Student: The target is a bacterial globin-sensor domain-containing protein, possibly just one domain of it.

Its sequence is: MSSHIDESRLELDLGYRFSYLAGFIGFGEADVRAIHASAAALATRVRGLVDAVYEKLFSLDATKRHFLRRQHGYDGELPRDMGSLGVDHPMIRFRKQHLAMYLSRLVTQPYDARMVGYLDFVGKMHTPRAGNPELDVPLVQMNALMGFVSDALTATILDLGLDREAEVATLRAFNKLLWIQNDLITRHYQADPPGPESPRAEGRGRVVAMTN

The starting minibinder, 64 residues long, is: GLDFDEMFEKVFLMLFDNGEESLELLKKLVRIFMKYNFDPDYTDDELIEMLEELLEEVEEVANS

The two are predicted to dock like this:
């Protein structure tokens, strides 16, 4: 006997889509508890992860080029060209803060409808569908970045000194979570647009755009 | 002043920029936020007070 899935709702109802993904993958309360139990230790590593991400992005011209344009909310001077753009540029420090907030939310937030909307908006913001026609990160670069982040997070968790049970539970929980995040990125690259736009979180503070 | 999420963001970003010296304070911040999200025994006012006390500690580290 098989359960019924309304396939049209997968494209039109973000909550339904998330429930499908989480149910299929097996991401549930135990996984959220594992992430939350490791949250304090993981938070101490966010700076290192953010720095590693930007070193990687800046190591290749194809990804570095995306960072010449003004970050929303940054009012300082822009870099003049690729040569003047470094990881310590004030605009890049501003972008690193936003990535740091994203990572902190992954480990501290309840996974409710507002968090799901936030994860979906993070994906959408890398495409013109979020309203900036000049921001168009190729899908292959998003896949590469997700793979890099997944490996970097695995290495970080292995270095936290957790007991074996907590380490395994945390690794498995993040593996499942990152596959869900990957869907909430790649769905915005489909030829037919997803259903209603992702809601922004309200009542939990300001939602800011992720980097690039 | 600031609501809880705004206080959290402010303190988190100060600790993020201060590096290794702030790691124990960062753990304290995360534990307060976990109480905010998941512990019904704490009121918002109690948690804001905890954040304000933590902010004083953070500012002392940043200025020392």
């Amino acid at each position: 006997m098989s359960s019924h899935i309304d396939e049209s709702r997968l494209e039109l109802d973000l909550g339904y889509r998330f429930s499908y993904l989480a149910g299929f993958i097996g991401f549930g309360e135990a996984d959220v508890r594992a992430i939350h139990a490791s949250a304090a230790a993981l938070a101490t590593r966010v700076r290192g992860l953010v720095d590693a991400v930007y070193e990687k992005l800046f190591s290749l011209d194809a990804t570095k080029r995306h960072f010449l344009r003004r970050q929303h909310g940054y009012d300082g001077e822009l870099p003049r060209d690729m040569g003047s753009l470094g990881v310590d540029h004030p605009m890049i420090r501003f972008r690193k803060q936003h990535l740091a907030m994203y990572l902190s939310r992954l480990v501290t937030q309840p996974y409710d409808a507002r968090m799901v909307g936030y994860l979906d908006f993070v994906g959408k913001m890398h495409t013109p569908r979020a309203g900036n026609p000049e921001l168009d990160v190729p899908l292959v670069q998003m896949n590469a970045l997700m793979g890099f982040v997944s490996d970097a997070l695995t290495a970080t968790i292995l270095d936290l000194g957790l007991d074996r049970e907590a380490e395994v539970a945390t690794l498995r929980a993040f593996n499942k979570l990152l596959w869900i995040q990957n869907d909430l990125i790649t769905r915005h690259y489909q030829a037919d647009p997803p259903g209603p736009e992702s809601p922004r979180a309200e009542g939990r503070g300001r939602v800011v755009a992720m980097t690039n | 002043g600031l609501d809880f999420d705004e206080m959290f963001e402010k303190v988190f970003l100060m600790l993020f920029d201060n590096g290794e010296e702030s790691l124990e304070l960062l753990k304290k911040l995360v534990r307060i936020f976990m109480k905010y999200n998941f512990d019904p025994d704490y009121t918002d006012d109690e948690l804001i007070e905890m954040l304000e006390e933590l902010l004083e500690e953070v500012e002392e580290v940043a200025n020392s």

Where do they meet?

Tutor: Two binder helices cover a mostly helical site. The first lies against target residues including Val46, Arg47, Ala100 and Met101, and the second against the target's His36 to Thr44 stretch and Thr108 to Pro110. All structures and binding outcomes here are computer predictions, not measurements.

Student: With that design as the baseline, what does L26F do?

Tutor: It is predicted to diminish binding greatly. Leu26, on the binder's second helix, rests against target Ala43, whereas the phenylalanine variant cannot be placed reliably on the target. That leaves no contacts to explain the loss.

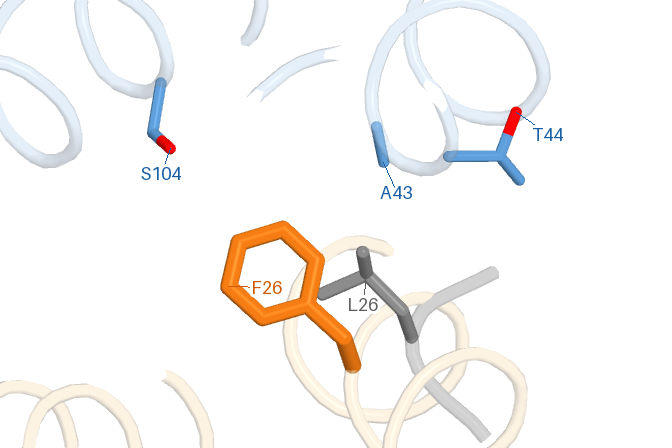
L26F near target Ala43, Thr44 and Ser104, with the old side chain gray, the new one orange and target residues blue. In every panel, a dashed line is a polar contact in that particular model; the text follows the consensus of the predictions, so the two can differ.

Student: What about F16W, on the first helix?

Tutor: This variant is a poorer predicted binder. Binder Phe16 nestles among target Val46, Arg47, Val50, Gln97 and Ala100, and its backbone hydrogen-bonds to Arg47. Tryptophan may be too bulky there, though the variant has no dependable bound structure to confirm it.

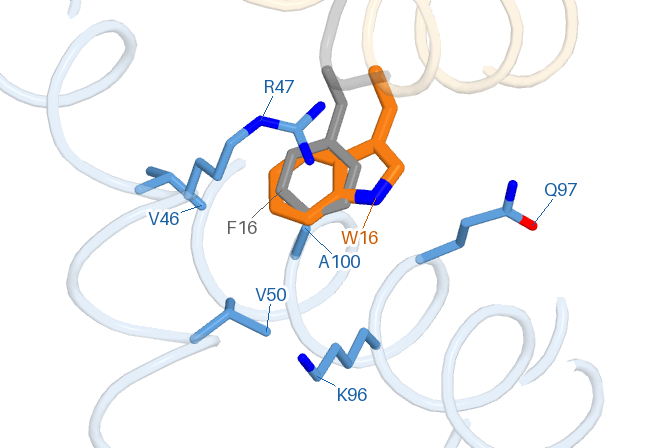
F16W among target Val46, Arg47, Val50, Lys96, Gln97 and Ala100.

Student: And E9D, on the same helix?

Tutor: Predicted binding is about the same. Aspartate keeps glutamate's contact with target Met101 and forms a salt bridge with target Arg105, while binder Phe8 loses touch with Met101. The changes may offset each other, and the baseline stays.

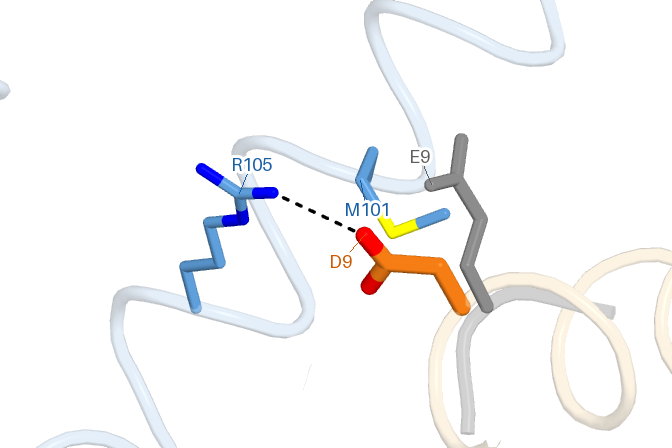
E9D beside target Met101 and Arg105.

Student: How does F33R fare, on the second helix?

Tutor: It is expected to be a much stronger binder and becomes the baseline. Phenylalanine lies against target Thr108 and Gln109; arginine instead hydrogen-bonds to Gln109. A flexible polar side chain may suit this polar edge better, even though binder Phe8 loses its contact with target Met101.

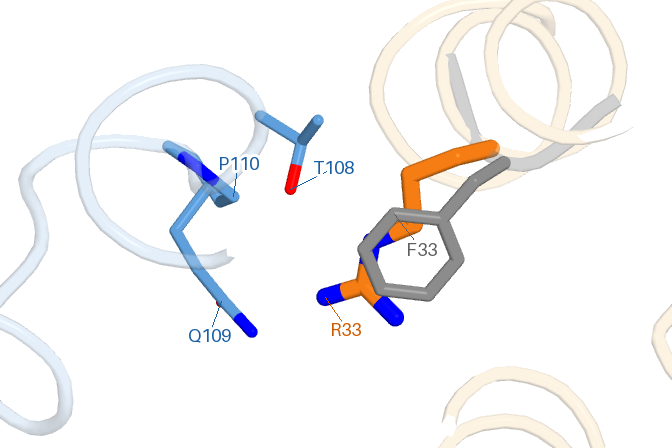
F33R beside target Thr108, Gln109 and Pro110.

Student: What happens with V30Y, a helical turn away?

Tutor: It is computed to be unfavorable. Binder Val30 touches target Ala39, Ala40 and Thr108. Tyrosine keeps these, reaches Ala43 and hydrogen-bonds to Ser104, so the contacts alone don't explain the result. Perhaps the large ring strains a close fit.

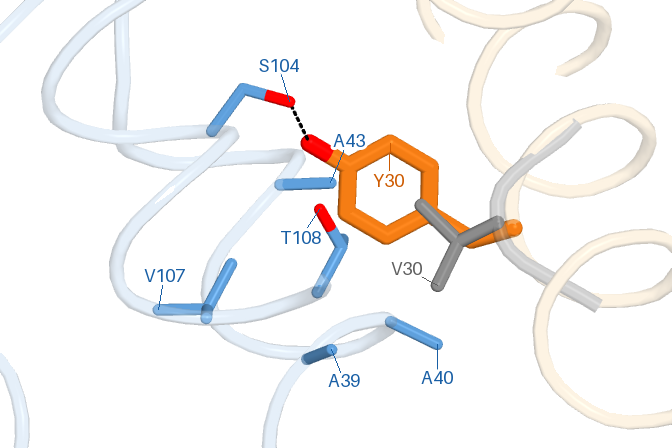
V30Y with target Ala39, Ala40, Ala43, Ser104 and Thr108.

Student: And F8L, on the first helix?

Tutor: That variant is expected to be a weaker binder. Binder Phe8 only grazes target Ser104 and Thr108, and leucine makes no lasting contact. Binder Arg33 also settles against target Thr108 and loses its hydrogen bond to Gln109, so the cost may be partly indirect.

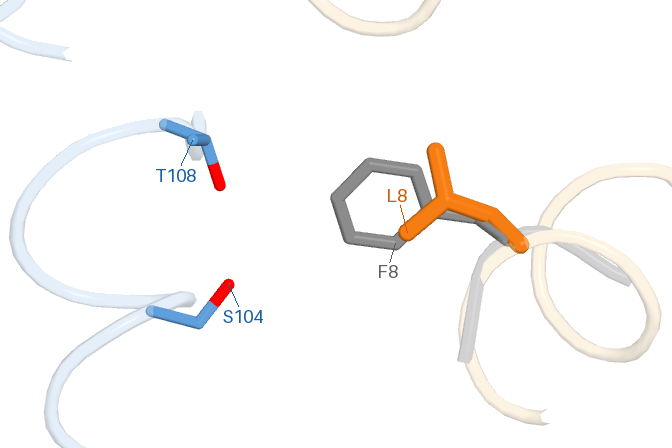
F8L near target Ser104 and Thr108.

Student: What does F16D do?

Tutor: It is predicted to diminish binding sharply. Aspartate forms a salt bridge with target Arg47 but gives up the ring's broad packing, and binder Val30 loses target Thr108. One charge pair apparently cannot replace that buried nonpolar surface.

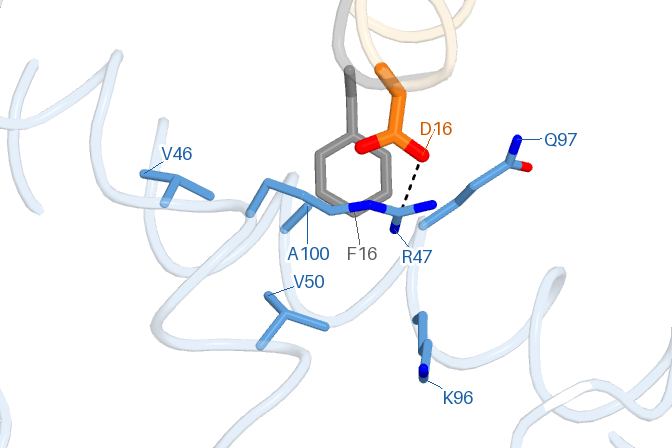
F16D among target Val46, Arg47, Val50, Lys96, Gln97 and Ala100.

Student: How about F38Y, on the second helix?

Tutor: This is a far better predicted binder, and it becomes the baseline. Phenylalanine touches target His36. Tyrosine keeps that contact, adds a hydrogen bond to His36 and reaches the target's Arg33, so its hydroxyl plausibly suits these polar neighbors. Elsewhere, binder Phe8 gains target Thr108, while the binder's own Arg33 loses its bond to target Gln109.

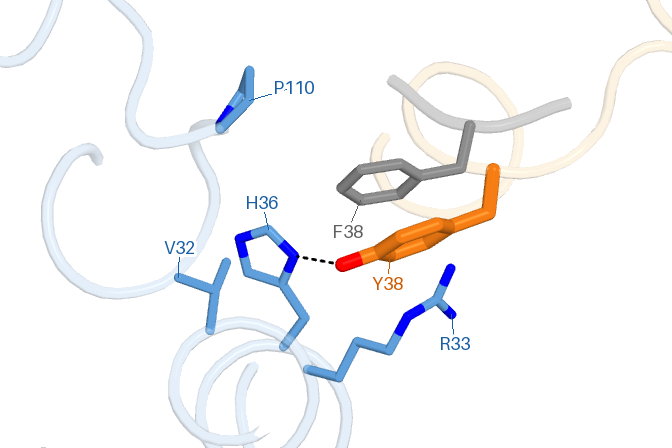
F38Y with target Val32, Arg33, His36 and Pro110.

Student: What comes of E20I+L26F?

Tutor: The pair is predicted to boost binding, and both join the baseline. Binder position 20, in a loop, has no persistent target contact before or after. Phe26 spans target Ala40, Ala43 and Thr44, where leucine meets only Ala43, and several other second-helix contacts shift. The wider packing may help, but L26F alone is computed to be very unfavorable in the starting design. With Ile20, Arg33 and Tyr38 now also in the binder, neither substitution can take the credit alone.

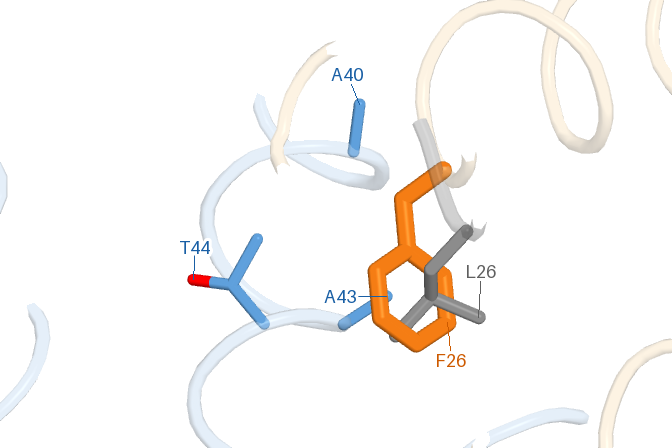
L26F, from E20I+L26F, with target Ala40, Ala43 and Thr44.

Student: And F12W, on the first helix?

Tutor: It is computed to be roughly neutral, so binder Phe12 stays. Both rings touch target Val46 and Ser104. Tryptophan adds Ala43 and trades packing against Ala100 for a hydrogen bond to its backbone, seemingly an even exchange.

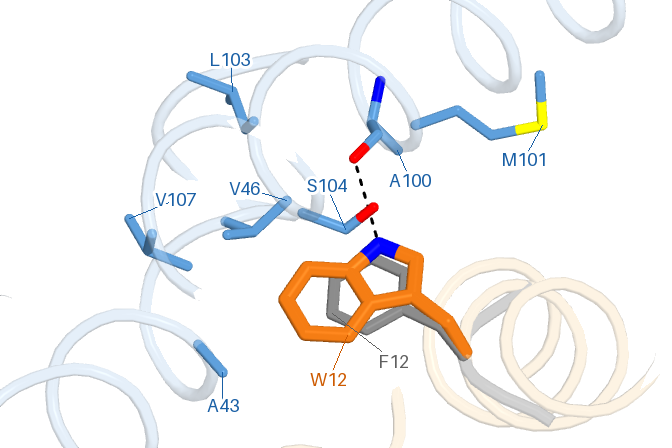
F12W with target Ala43, Val46, Ala100 and Ser104.

Student: What about M34S, on the second helix?

Tutor: Predicted binding hardly changes, and the baseline holds. Methionine leans on target His36 and Thr108, while serine has no stable target partner, suggesting those contacts contribute little.

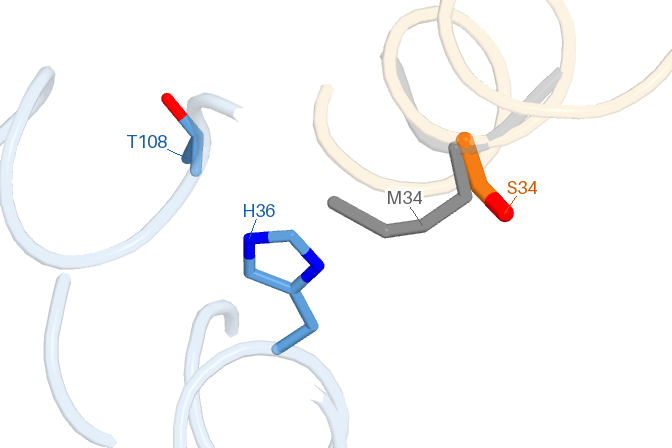
M34S near target His36 and Thr108.

Student: How does F16Y+L23S compare?

Tutor: It is expected to bind about as well, and is not carried forward. Tyr16 keeps the backbone bond to target Arg47 and most of the ring's packing, though not with Val46 or Lys96. On the binder's second helix, Leu23 covers target Ala40 and Thr44, whereas serine just brushes Thr44. Retaining a similar ring at 16 may be why the pair is tolerated.

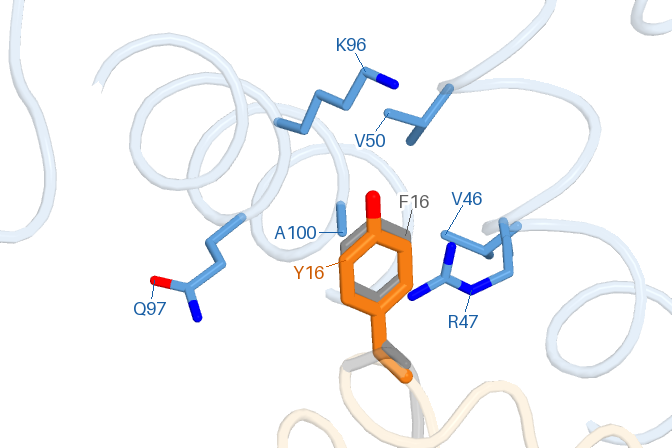
F16Y, from F16Y+L23S, among target Val46, Arg47, Val50, Lys96, Gln97 and Ala100.

Student: And Y38R?

Tutor: It is a comparable predicted binder, so tyrosine stays. Arginine loses the packing against target Arg33 and His36 but still hydrogen-bonds to His36. The ring seems dispensable.

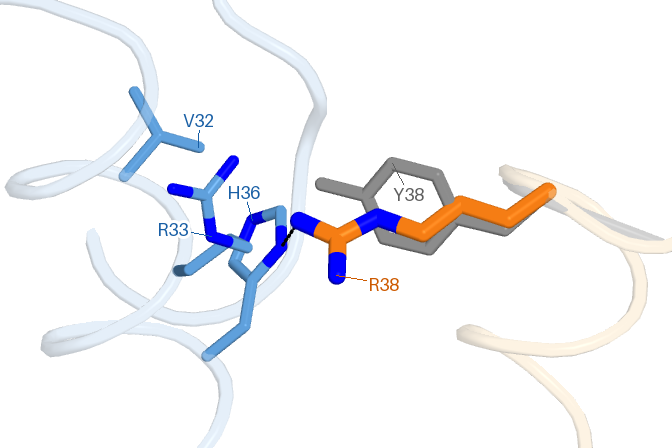
Y38R beside target Val32, Arg33 and His36.

Student: What does F8Q+Y38Q do?

Tutor: Together they are computed to make little difference, leaving the baseline unchanged. Binder Gln8 replaces packing against target Thr108 with a hydrogen bond, while Gln38 loses tyrosine's target contacts. A gain might mask a loss, or both might be neutral, so the bond to target His36 cannot be called essential.

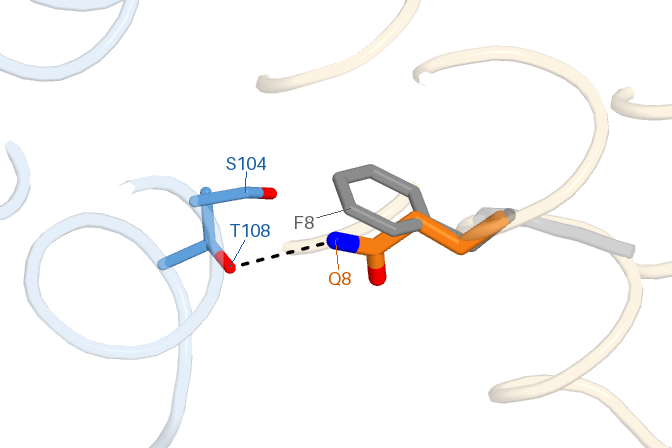
F8Q, from F8Q+Y38Q, near target Ser104 and Thr108.

Student: And L23Y?

Tutor: Expected binding stays about level, and leucine is retained. Tyrosine adds target Ala41 to leucine's contacts with Ala40 and Thr44, but binder Phe26 loses Ala40, perhaps canceling any benefit.

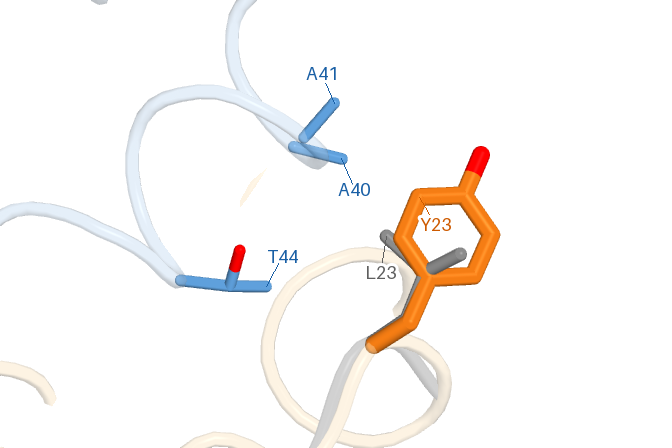
L23Y beside target Ala40, Ala41 and Thr44.

Student: Which design ranks highest overall?

Tutor: The one carrying E20I+L26F+F33R+F38Y, a far better predicted binder than the start, with a confidently modelled interface.

Its sequence is: GLDFDEMFEKVFLMLFDNGIESLELFKKLVRIRMKYNYDPDYTDDELIEMLEELLEEVEEVANS

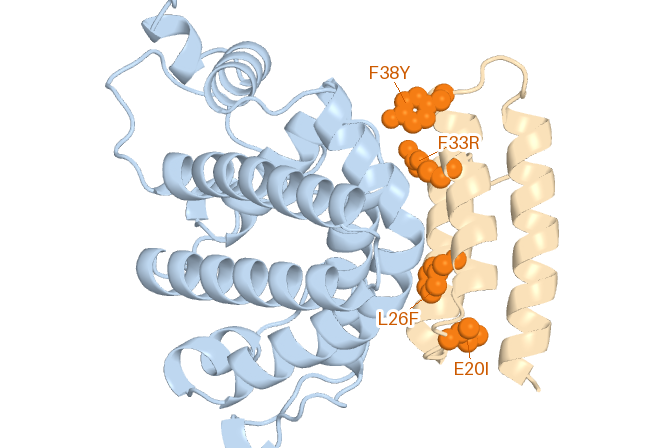
The final complex, with the target pale blue, the binder pale orange and side chains that differ from the start as orange spheres.

Student: So what does this target want from a binder?

Tutor: On the binder's first helix, the predictions favor a phenylalanine-sized ring at 16, set among target Val46, Arg47, Val50 and Ala100. Beside it, position 12 takes phenylalanine or tryptophan. On the second helix, they favor compact valine at 30 against the target's alanines, arginine at 33 near target Thr108 and Gln109, and a side chain with a polar end, tyrosine or arginine, at 38 near target His36. Binder Phe26 is favored only in the company of Ile20, Arg33 and Tyr38, while positions 9, 23 and 34 tolerate the substitutions tried.

The predictions argue against aspartate or tryptophan at 16, tyrosine at 30 and leucine at 8. Overall, they favor a well-fitted nonpolar center with polar groups at its edge, and an extra contact alone does not assure a predicted gain.